Reshaping a nanobody against a NIPSNAP domain

The target is a NIPSNAP domain-containing protein from the bacterium Dyella japonica, and the sequence here may be just one domain of it. The site is a stretch of β-strands and neighboring loops, with a mix of hydrophobic, polar and charged side chains.

Target sequence: MSTGIVIESERPGTIAAHDLYLFRVIEPHVTGNFATLVHMRIDDQWHLIWYPNVSSDRLRSFEVGSKEKGFRRVERWAALHGASLPAQVCGGHGRFSTYETRRL

Starting nanobody: QVQLQESGGGLVQAGGSLRLSCAASGYISGILYMGWYRQAPGKEREFVAAISRRGRTEYADSVKGRFTISRDNAKNTVYLQMNSLKPEDTAVYYCAALSASRGGKEYWGQGTQVTVSS

This is the structural model for those sequences.
Amino acid sequence: MSTGIVIESERPGTIAAHDLYLFRVIEPHVTGNFATLVHMRIDDQWHLIWYPNVSSDRLRSFEVGSKEKGFRRVERWAALHGASLPAQVCGGHGRFSTYETRRL
Amino acid sequence: QVQLQESGGGLVQAGGSLRLSCAASGYISGILYMGWYRQAPGKEREFVAAISRRGRTEYADSVKGRFTISRDNAKNTVYLQMNSLKPEDTAVYYCAALSASRGGKEYWGQGTQVTVSS
């Protein structure tokens, strides 16, 4: 199963001092983002957030050791499971610019 | 949908202490960190202290050793204990939270004034 991803980034306002990276799969039936990687620059912590549906009741998040480790974990997951994502939009968009596109 | 309510600000003499509180309500299960920022007149908003969901704390150099951030999970409230206050600590203090919900959403309180007189 071959799955590409689009990585879009947002630098929120000054109040949080962090970066966001939003991930979606390149699949015809899937819209929206399935994961977010958050960098809290104040303490240099990285959080990976998974939201496979529109509900936030079952949020999963965990710390990762670096940007590279976070990206790699998302890329590995998407390569294995991205085509199985539900069609339902998982996350929001509309407040960021395109950062890069990666094919896996 | 997180609401943050600050309290505990006021006027105090130099060398004194204040304790700020920030109660969080609404969808709080996704909060990754809460913290305090401050803004003095004519200056940019600056970081003061933060505490993560797991209890890790960070402080600005200017407040280390004088301020302590803590959390009461049962009340969903963070505290800023401010000791040995100086006139340069005078500012509006803002509570802030970062939630994992909906791809990382930021919330801010309305601010509470702290004034330290000499």

Every structure and outcome below comes from computation, with nothing measured in the lab. Residues are numbered sequentially along each chain, so positions in the nanobody's binding loops (CDR1, CDR2 and CDR3) follow no antibody scheme. Mutations are always in the binder, and each mutant is built on the best design so far and compared with it. The starting nanobody has no reliable pose on the target.

1. Problem: What does Y33M/R54P/A100V do, with a mutation in each CDR and no known contacts to disturb? Solution: The prediction is essentially unchanged, and the starting design stays. The mutant also fails to settle into a pose, so it says little about these positions.

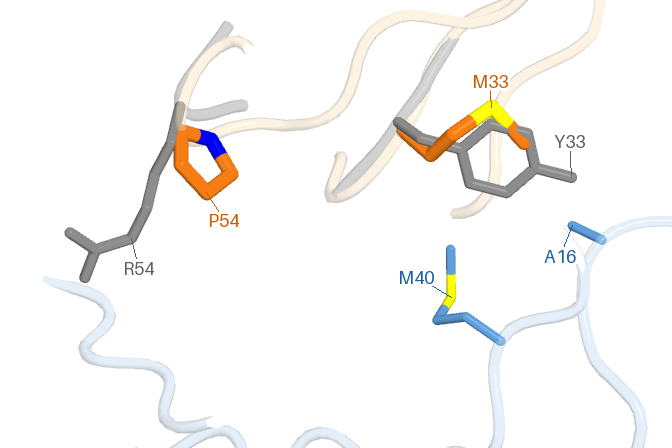
Y33M/R54P near target A16 and M40, with the old binder laid onto the new pose, old side chains in gray, new ones in orange and target residues in blue. Here and below, any dashes link polar atoms that lie close in one sampled model; the text counts only contacts that most of the models share.

2. Problem: What about E58L, which turns a CDR2 glutamate with no established partner into a hydrophobic residue? Solution: It scores about level with the start and is not kept. Binder L58 does rest against target I42, a natural pairing of aliphatic side chains, but the contact brings no predicted gain here.

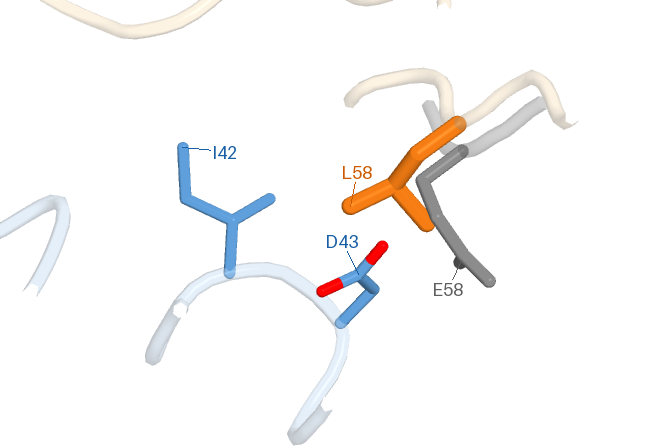
E58L with target I42 and D43.

3. Problem: How does R102N/G104S/E106F fare, removing charges from a CDR3 that has no defined contacts? Solution: It underperforms in silico. There is still no dependable pose, and so no contacts to explain the drop.

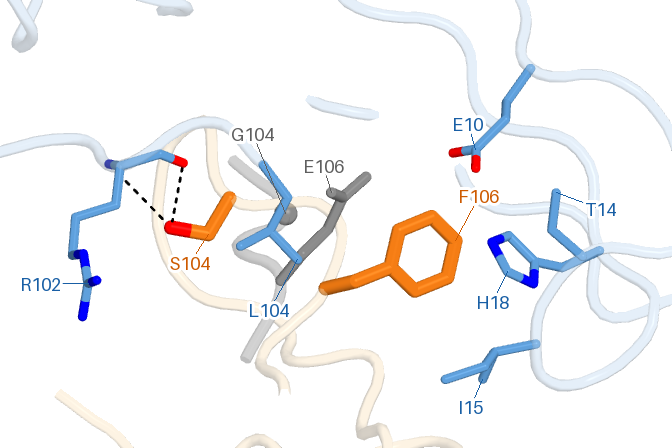
E106F/G104S near target E10, T14, I15 and H18, with the old binder laid onto the new pose.

4. Problem: And Y27F/R102L/G104N, which takes a hydroxyl from CDR1, a charge from CDR3 and some flexibility from position 104, all without known partners? Solution: This is a predicted loss. The mutant's placement remains uncertain, and the cost cannot be traced to any one mutation.

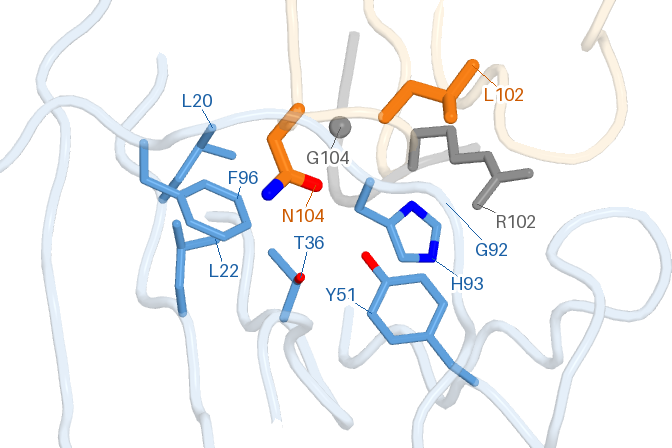
R102L/G104N near target L20, L22, T36 and Y51.

5. Problem: What happens when R53V/A100L/E106V adds hydrophobic side chains at unplaced positions in CDR2 and CDR3? Solution: The mutant is expected to be a weaker binder. No clear pose emerges, which suggests that extra greasy surface alone is not enough to locate the site.

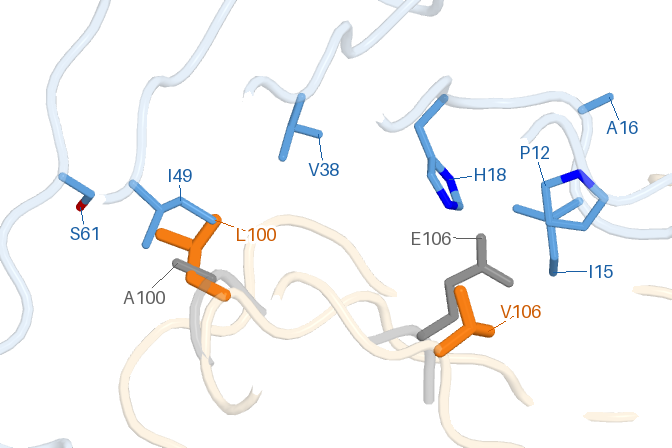
E106V/A100L near target I15, H18, V38 and I49.

6. Problem: What of R56K/L98D/A100S/G103Q, which swaps a basic CDR2 residue and makes CDR3 more polar, again with no contacts to go on? Solution: It scores below the start, which remains the best design so far. Without a trustworthy pose, the cause is unknown.

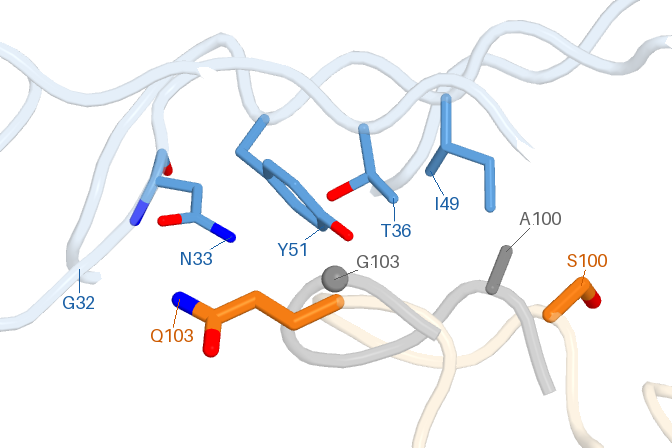
G103Q/A100S near target T36, I49 and Y51.

7. Problem: What comes of G30R/S52T/G104A, which enlarges a small, unplaced residue in each CDR? Solution: The mutant outperforms the start in silico, takes on a defined pose and becomes the best design so far. Binder R30 hydrogen-bonds to the backbone of target S56 and D57 and lies against target L59. Binder A104 meets target L20, while binder T52 only grazes target D43. Arginine is long enough to reach backbone carbonyls, and replacing glycines may steady the loops, but the credit belongs to the set.

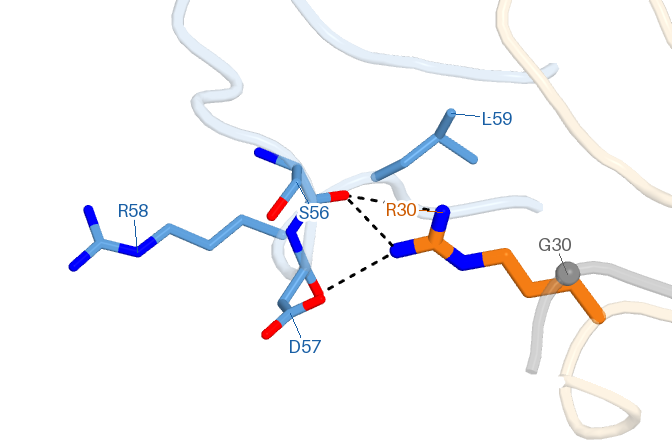
G30R with target S56, D57, R58 and L59.

8. Problem: In this pose, binder L32 leans on target H47, binder T52 grazes target D43, binder R54 forms a salt bridge with target E63, and binder L98 touches target H18 and M40. What does L32N/T52S/R54K/L98I do? Solution: The result is a predicted loss, and the pose shifts. Binder N32 hydrogen-bonds to target H47, binder S52 contacts target D43, and binder I98 sits against target I15 and M40. Binder K54, however, gives up the salt bridge and merely brushes target Q45, while binder R30 loses target S56 and L59. The new contacts apparently do not make up for the old, even though most of the swaps look conservative.

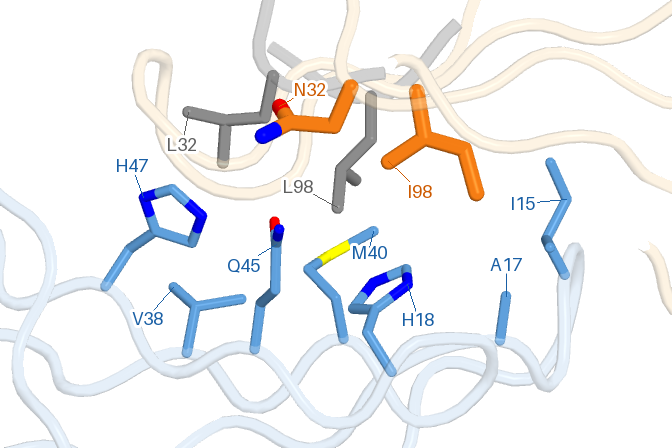
L98I/L32N near target I15, H18, M40 and H47.

9. Problem: Binder R56 rests on target D43, binder S101 skims target T36, I49 and L59, and binder G103 skims target L20, L22 and T36. How does R56K/S101Y/G103S play out? Solution: It scores far below the best design so far, and the pose is no longer reliable. Small residues at 101 and 103 may let CDR3 lie close to the target, leaving little room for growth, though R56K could also contribute.

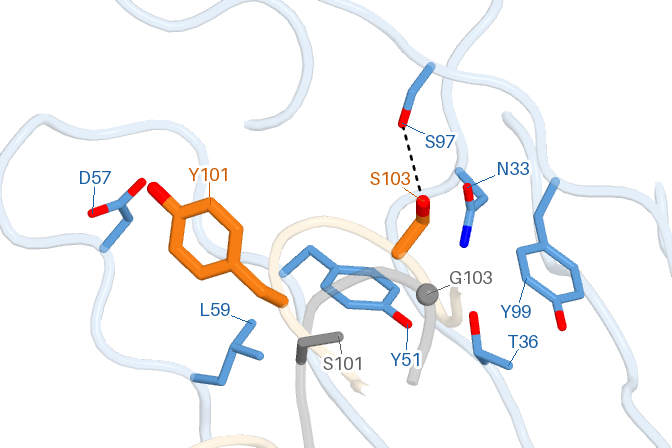
G103S/S101Y near target T36, Y51 and L59.

10. Problem: What is the effect of R30P/L32K/G103T, given that binder R30 holds the target S56–L59 loop, binder L32 leans on target H47 and binder G103 lies near target T36? Solution: This mutant is expected to be a much weaker binder and has no settled pose. Proline cannot donate arginine's hydrogen bonds, lysine brings charge to a packing position, and threonine adds bulk where glycine had none. Any of these could be responsible.

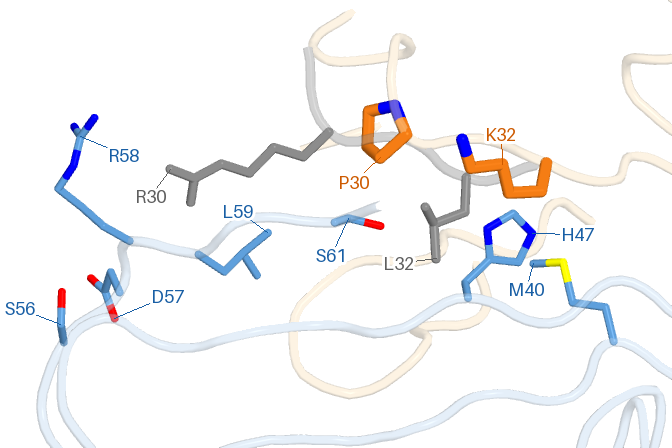
R30P/L32K near target M40, H47, S56, D57 and L59.

11. Problem: Binder R54 pairs with target E63, and binder A100 touches target I49. Binder R102 lies on target Y51, with hydrogen bonds from its backbone to target T36 and Y51 and from its side chain to the backbone of target V54. What follows from R54G/A100I/R102P? Solution: The mutant underperforms in silico, and its pose becomes uncertain. Glycine cannot keep the salt bridge, which is one plausible cause, but the CDR3 mutations arrive with it and their effects cannot be separated.

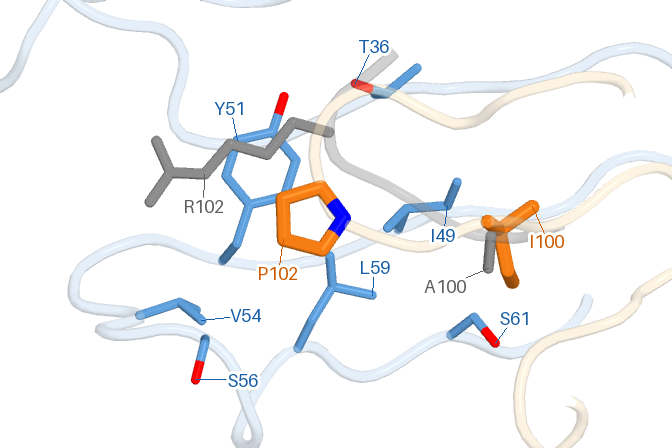
R102P/A100I near target T36, I49, Y51 and V54, with the mutant laid onto the earlier design's pose.

12. Problem: Binder R30 both packs against target L59 and hydrogen-bonds to the backbone of target S56 and D57. How does R30L compare? Solution: It is a predicted loss. Leucine keeps the L59 contact, and binder L32 picks up target V38, but the hydrogen bonds are gone. This lone mutation suggests that arginine's polar tip matters, in keeping with the poorer predictions for designs with glycine or proline here.

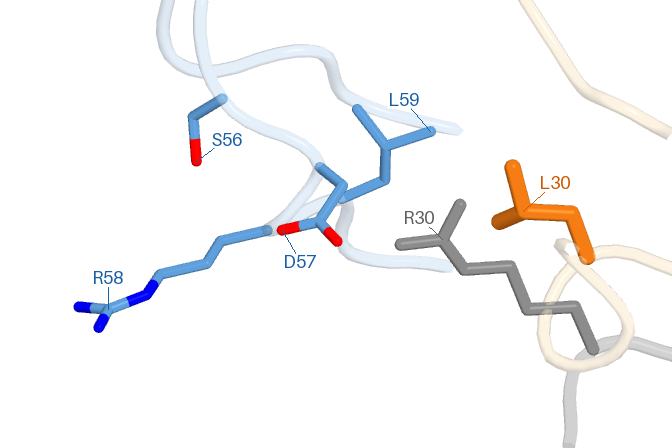
R30L with target S56, D57, R58 and L59.

13. Problem: What does E58L do now that binder E58 sits against target I42 and D43? Solution: This time it is expected to give a stronger binder, and it is carried forward. Leucine touches the same residues, and binder R56 gains a salt bridge with target D43. Leucine probably suits I42 better while removing a negative charge beside D43. Its lack of effect in mutant 2 suggests that the benefit depends on the rest of the interface being in place.

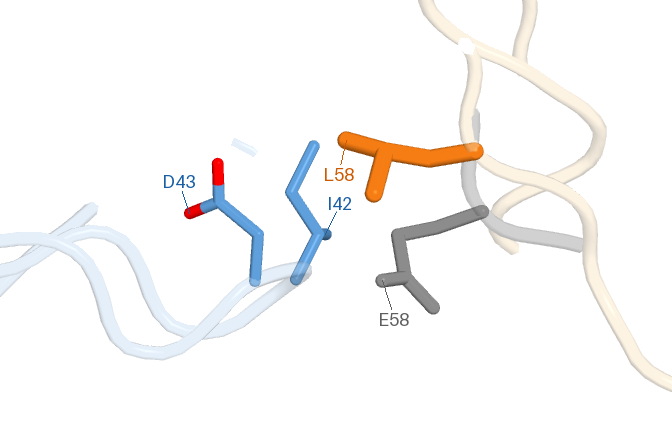
E58L against target I42 and D43.

14. Problem: Binder Y33 packs among target M40, I42, D43 and H47, hydrogen-bonding to D43 and H47. Binder R56 pairs with target D43, binder L58 covers target I42 and D43, and binder L98 touches target M40. What does the all-aromatic set Y33F/R56Y/L58F/L98Y do? Solution: The predicted loss is large, and no reliable pose survives. Phenylalanine lacks the hydroxyl of Y33, the salt bridge cannot form, and the added rings may crowd the surface. None of these causes is isolated.

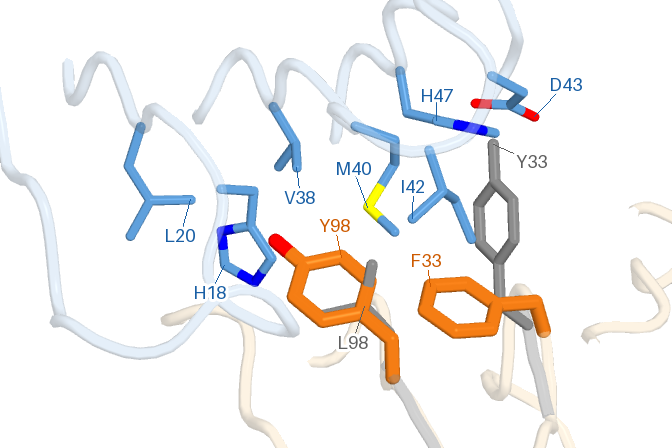
Y33F/L98Y near target H18, M40, D43 and H47, with the mutant laid onto the earlier design's pose.

15. Problem: Binder R56 pairs with target D43, binder S99 has no lasting contact, and binder A100 touches target I49. Binder R102 lies on target Y51, its backbone hydrogen-bonded to target T36. How does R56S/S99L/A100I/R102P fare? Solution: It scores above the best design so far and replaces it, in a shifted pose. Binder P102 nestles against target Y51, S56 and L59, and binder I100 packs on target I49. Binder S56 only grazes target I42 and D43, and binder L99 finds no steady partner. Binder Y33 leaves target D43 to touch target A17 and hydrogen-bond to target H18, binder L32 gains target M40, and binder R30 loses target L59. Better hydrophobic packing may outweigh the lost D43 bonds. A100I/R102P also appears in mutant 11, which casts suspicion on R54G there, although the designs differ in other ways too.

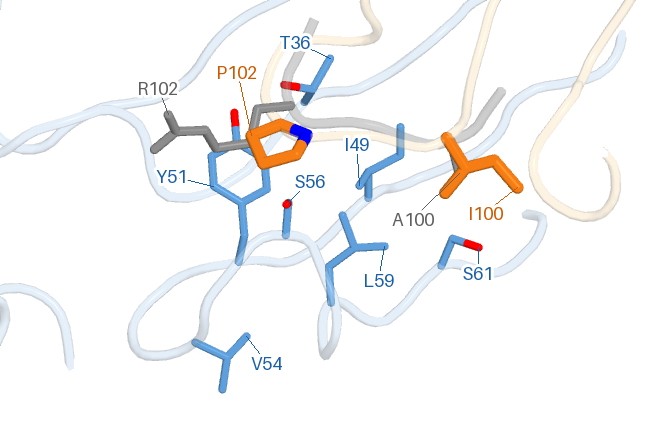
R102P/A100I near target I49, Y51, S56 and L59.

16. Problem: Binder E106 touches target H18 and forms a salt bridge with target R95, but also sits near the like charge of target E10. What does the uncharged E106M do? Solution: The prediction barely moves, so E106 stays. Methionine keeps the H18 contact, and binder I100 gains target S61. Losing an attraction and a repulsion together may roughly cancel.

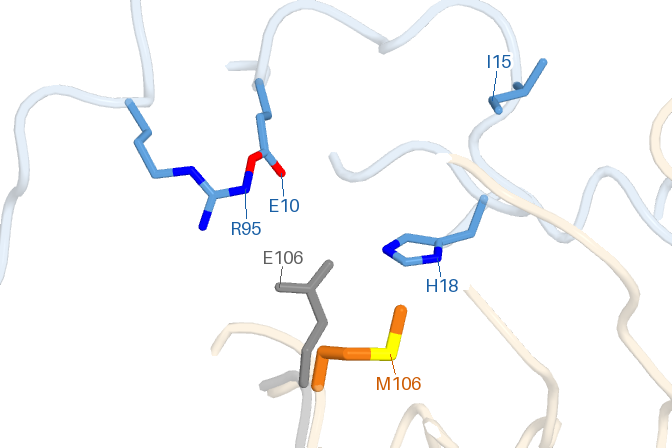
E106M with target E10, I15, H18 and R95.

17. Problem: Binder Y27 brushes target D57, and binder S56 brushes target I42 and D43. Binder Y33 packs against target A17, H18, M40 and I42 and hydrogen-bonds to H18. What happens with Y27S/Y33R/S56N? Solution: The mutant underperforms by a wide margin in silico. Binder R33 keeps A17, M40 and the hydrogen bond but no longer packs on H18 or I42. Binder S27 has no steady contact, while binder N56 hydrogen-bonds to target D43 and binder L98 gains target M40. Elsewhere, binder R30, A50 and A104 lose target S56, I42 and L20, respectively. Arginine may fill this largely hydrophobic spot less well than tyrosine, though the other mutations could share the blame.

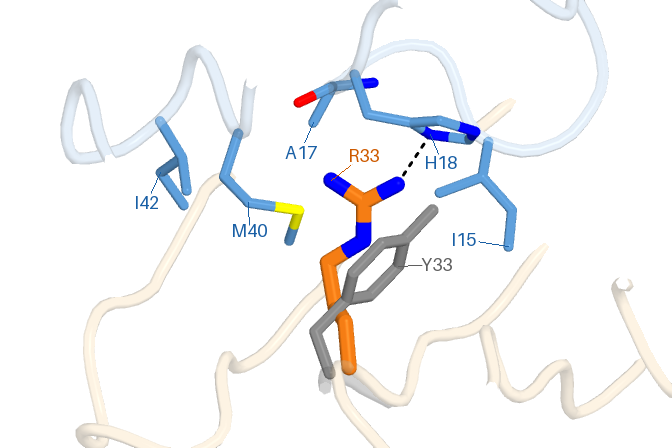
Y33R with target I15, A17, H18, M40 and I42.

The overall best is mutant 15, which carries G30R/S52T/R56S/E58L/S99L/A100I/R102P/G104A. It scores far above the start in silico, and its predicted interface is moderately confident.

Final sequence: QVQLQESGGGLVQAGGSLRLSCAASGYISRILYMGWYRQAPGKEREFVAAITRRGSTLYADSVKGRFTISRDNAKNTVYLQMNSLKPEDTAVYYCAALLISPGAKEYWGQGTQVTVSS

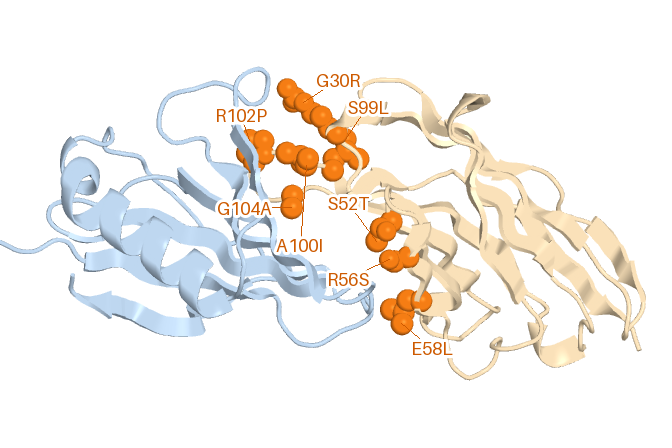
The final complex, with the target in pale blue, the binder in pale orange and side chains that differ from the start as orange spheres.

So what does this target want? The predictions favor a hydrophobic center. Binder L32 covers target V38, M40 and H47, and binder Y33 packs against target A17, H18, M40 and I42 while hydrogen-bonding to H18. Binder A50, T52 and L58 surround target I42, and framework F47 meets target A17.

In CDR3, they favor compact nonpolar side chains: binder L98 on target H18, I100 on target I49, P102 on target Y51 and L59, and A104 on target L20. Binder G103 lies close enough for its backbone to hydrogen-bond to target T36 and Y51. At the edges, they favor arginine at binder position 30, reaching the backbone of target S56, and at 54, pairing with target E63. Position 106 accepts glutamate or methionine, and the salt bridge to target D43 appears dispensable.

The clearest things to avoid, each supported by a single mutation, are leucine in place of binder R30 and an acid at binder position 58 once the pose is established. Replacing binder L32, Y33 or R54, or enlarging S101 or G103, also accompanies predicted losses in that setting, but only in combined mutants, so those warnings are less certain.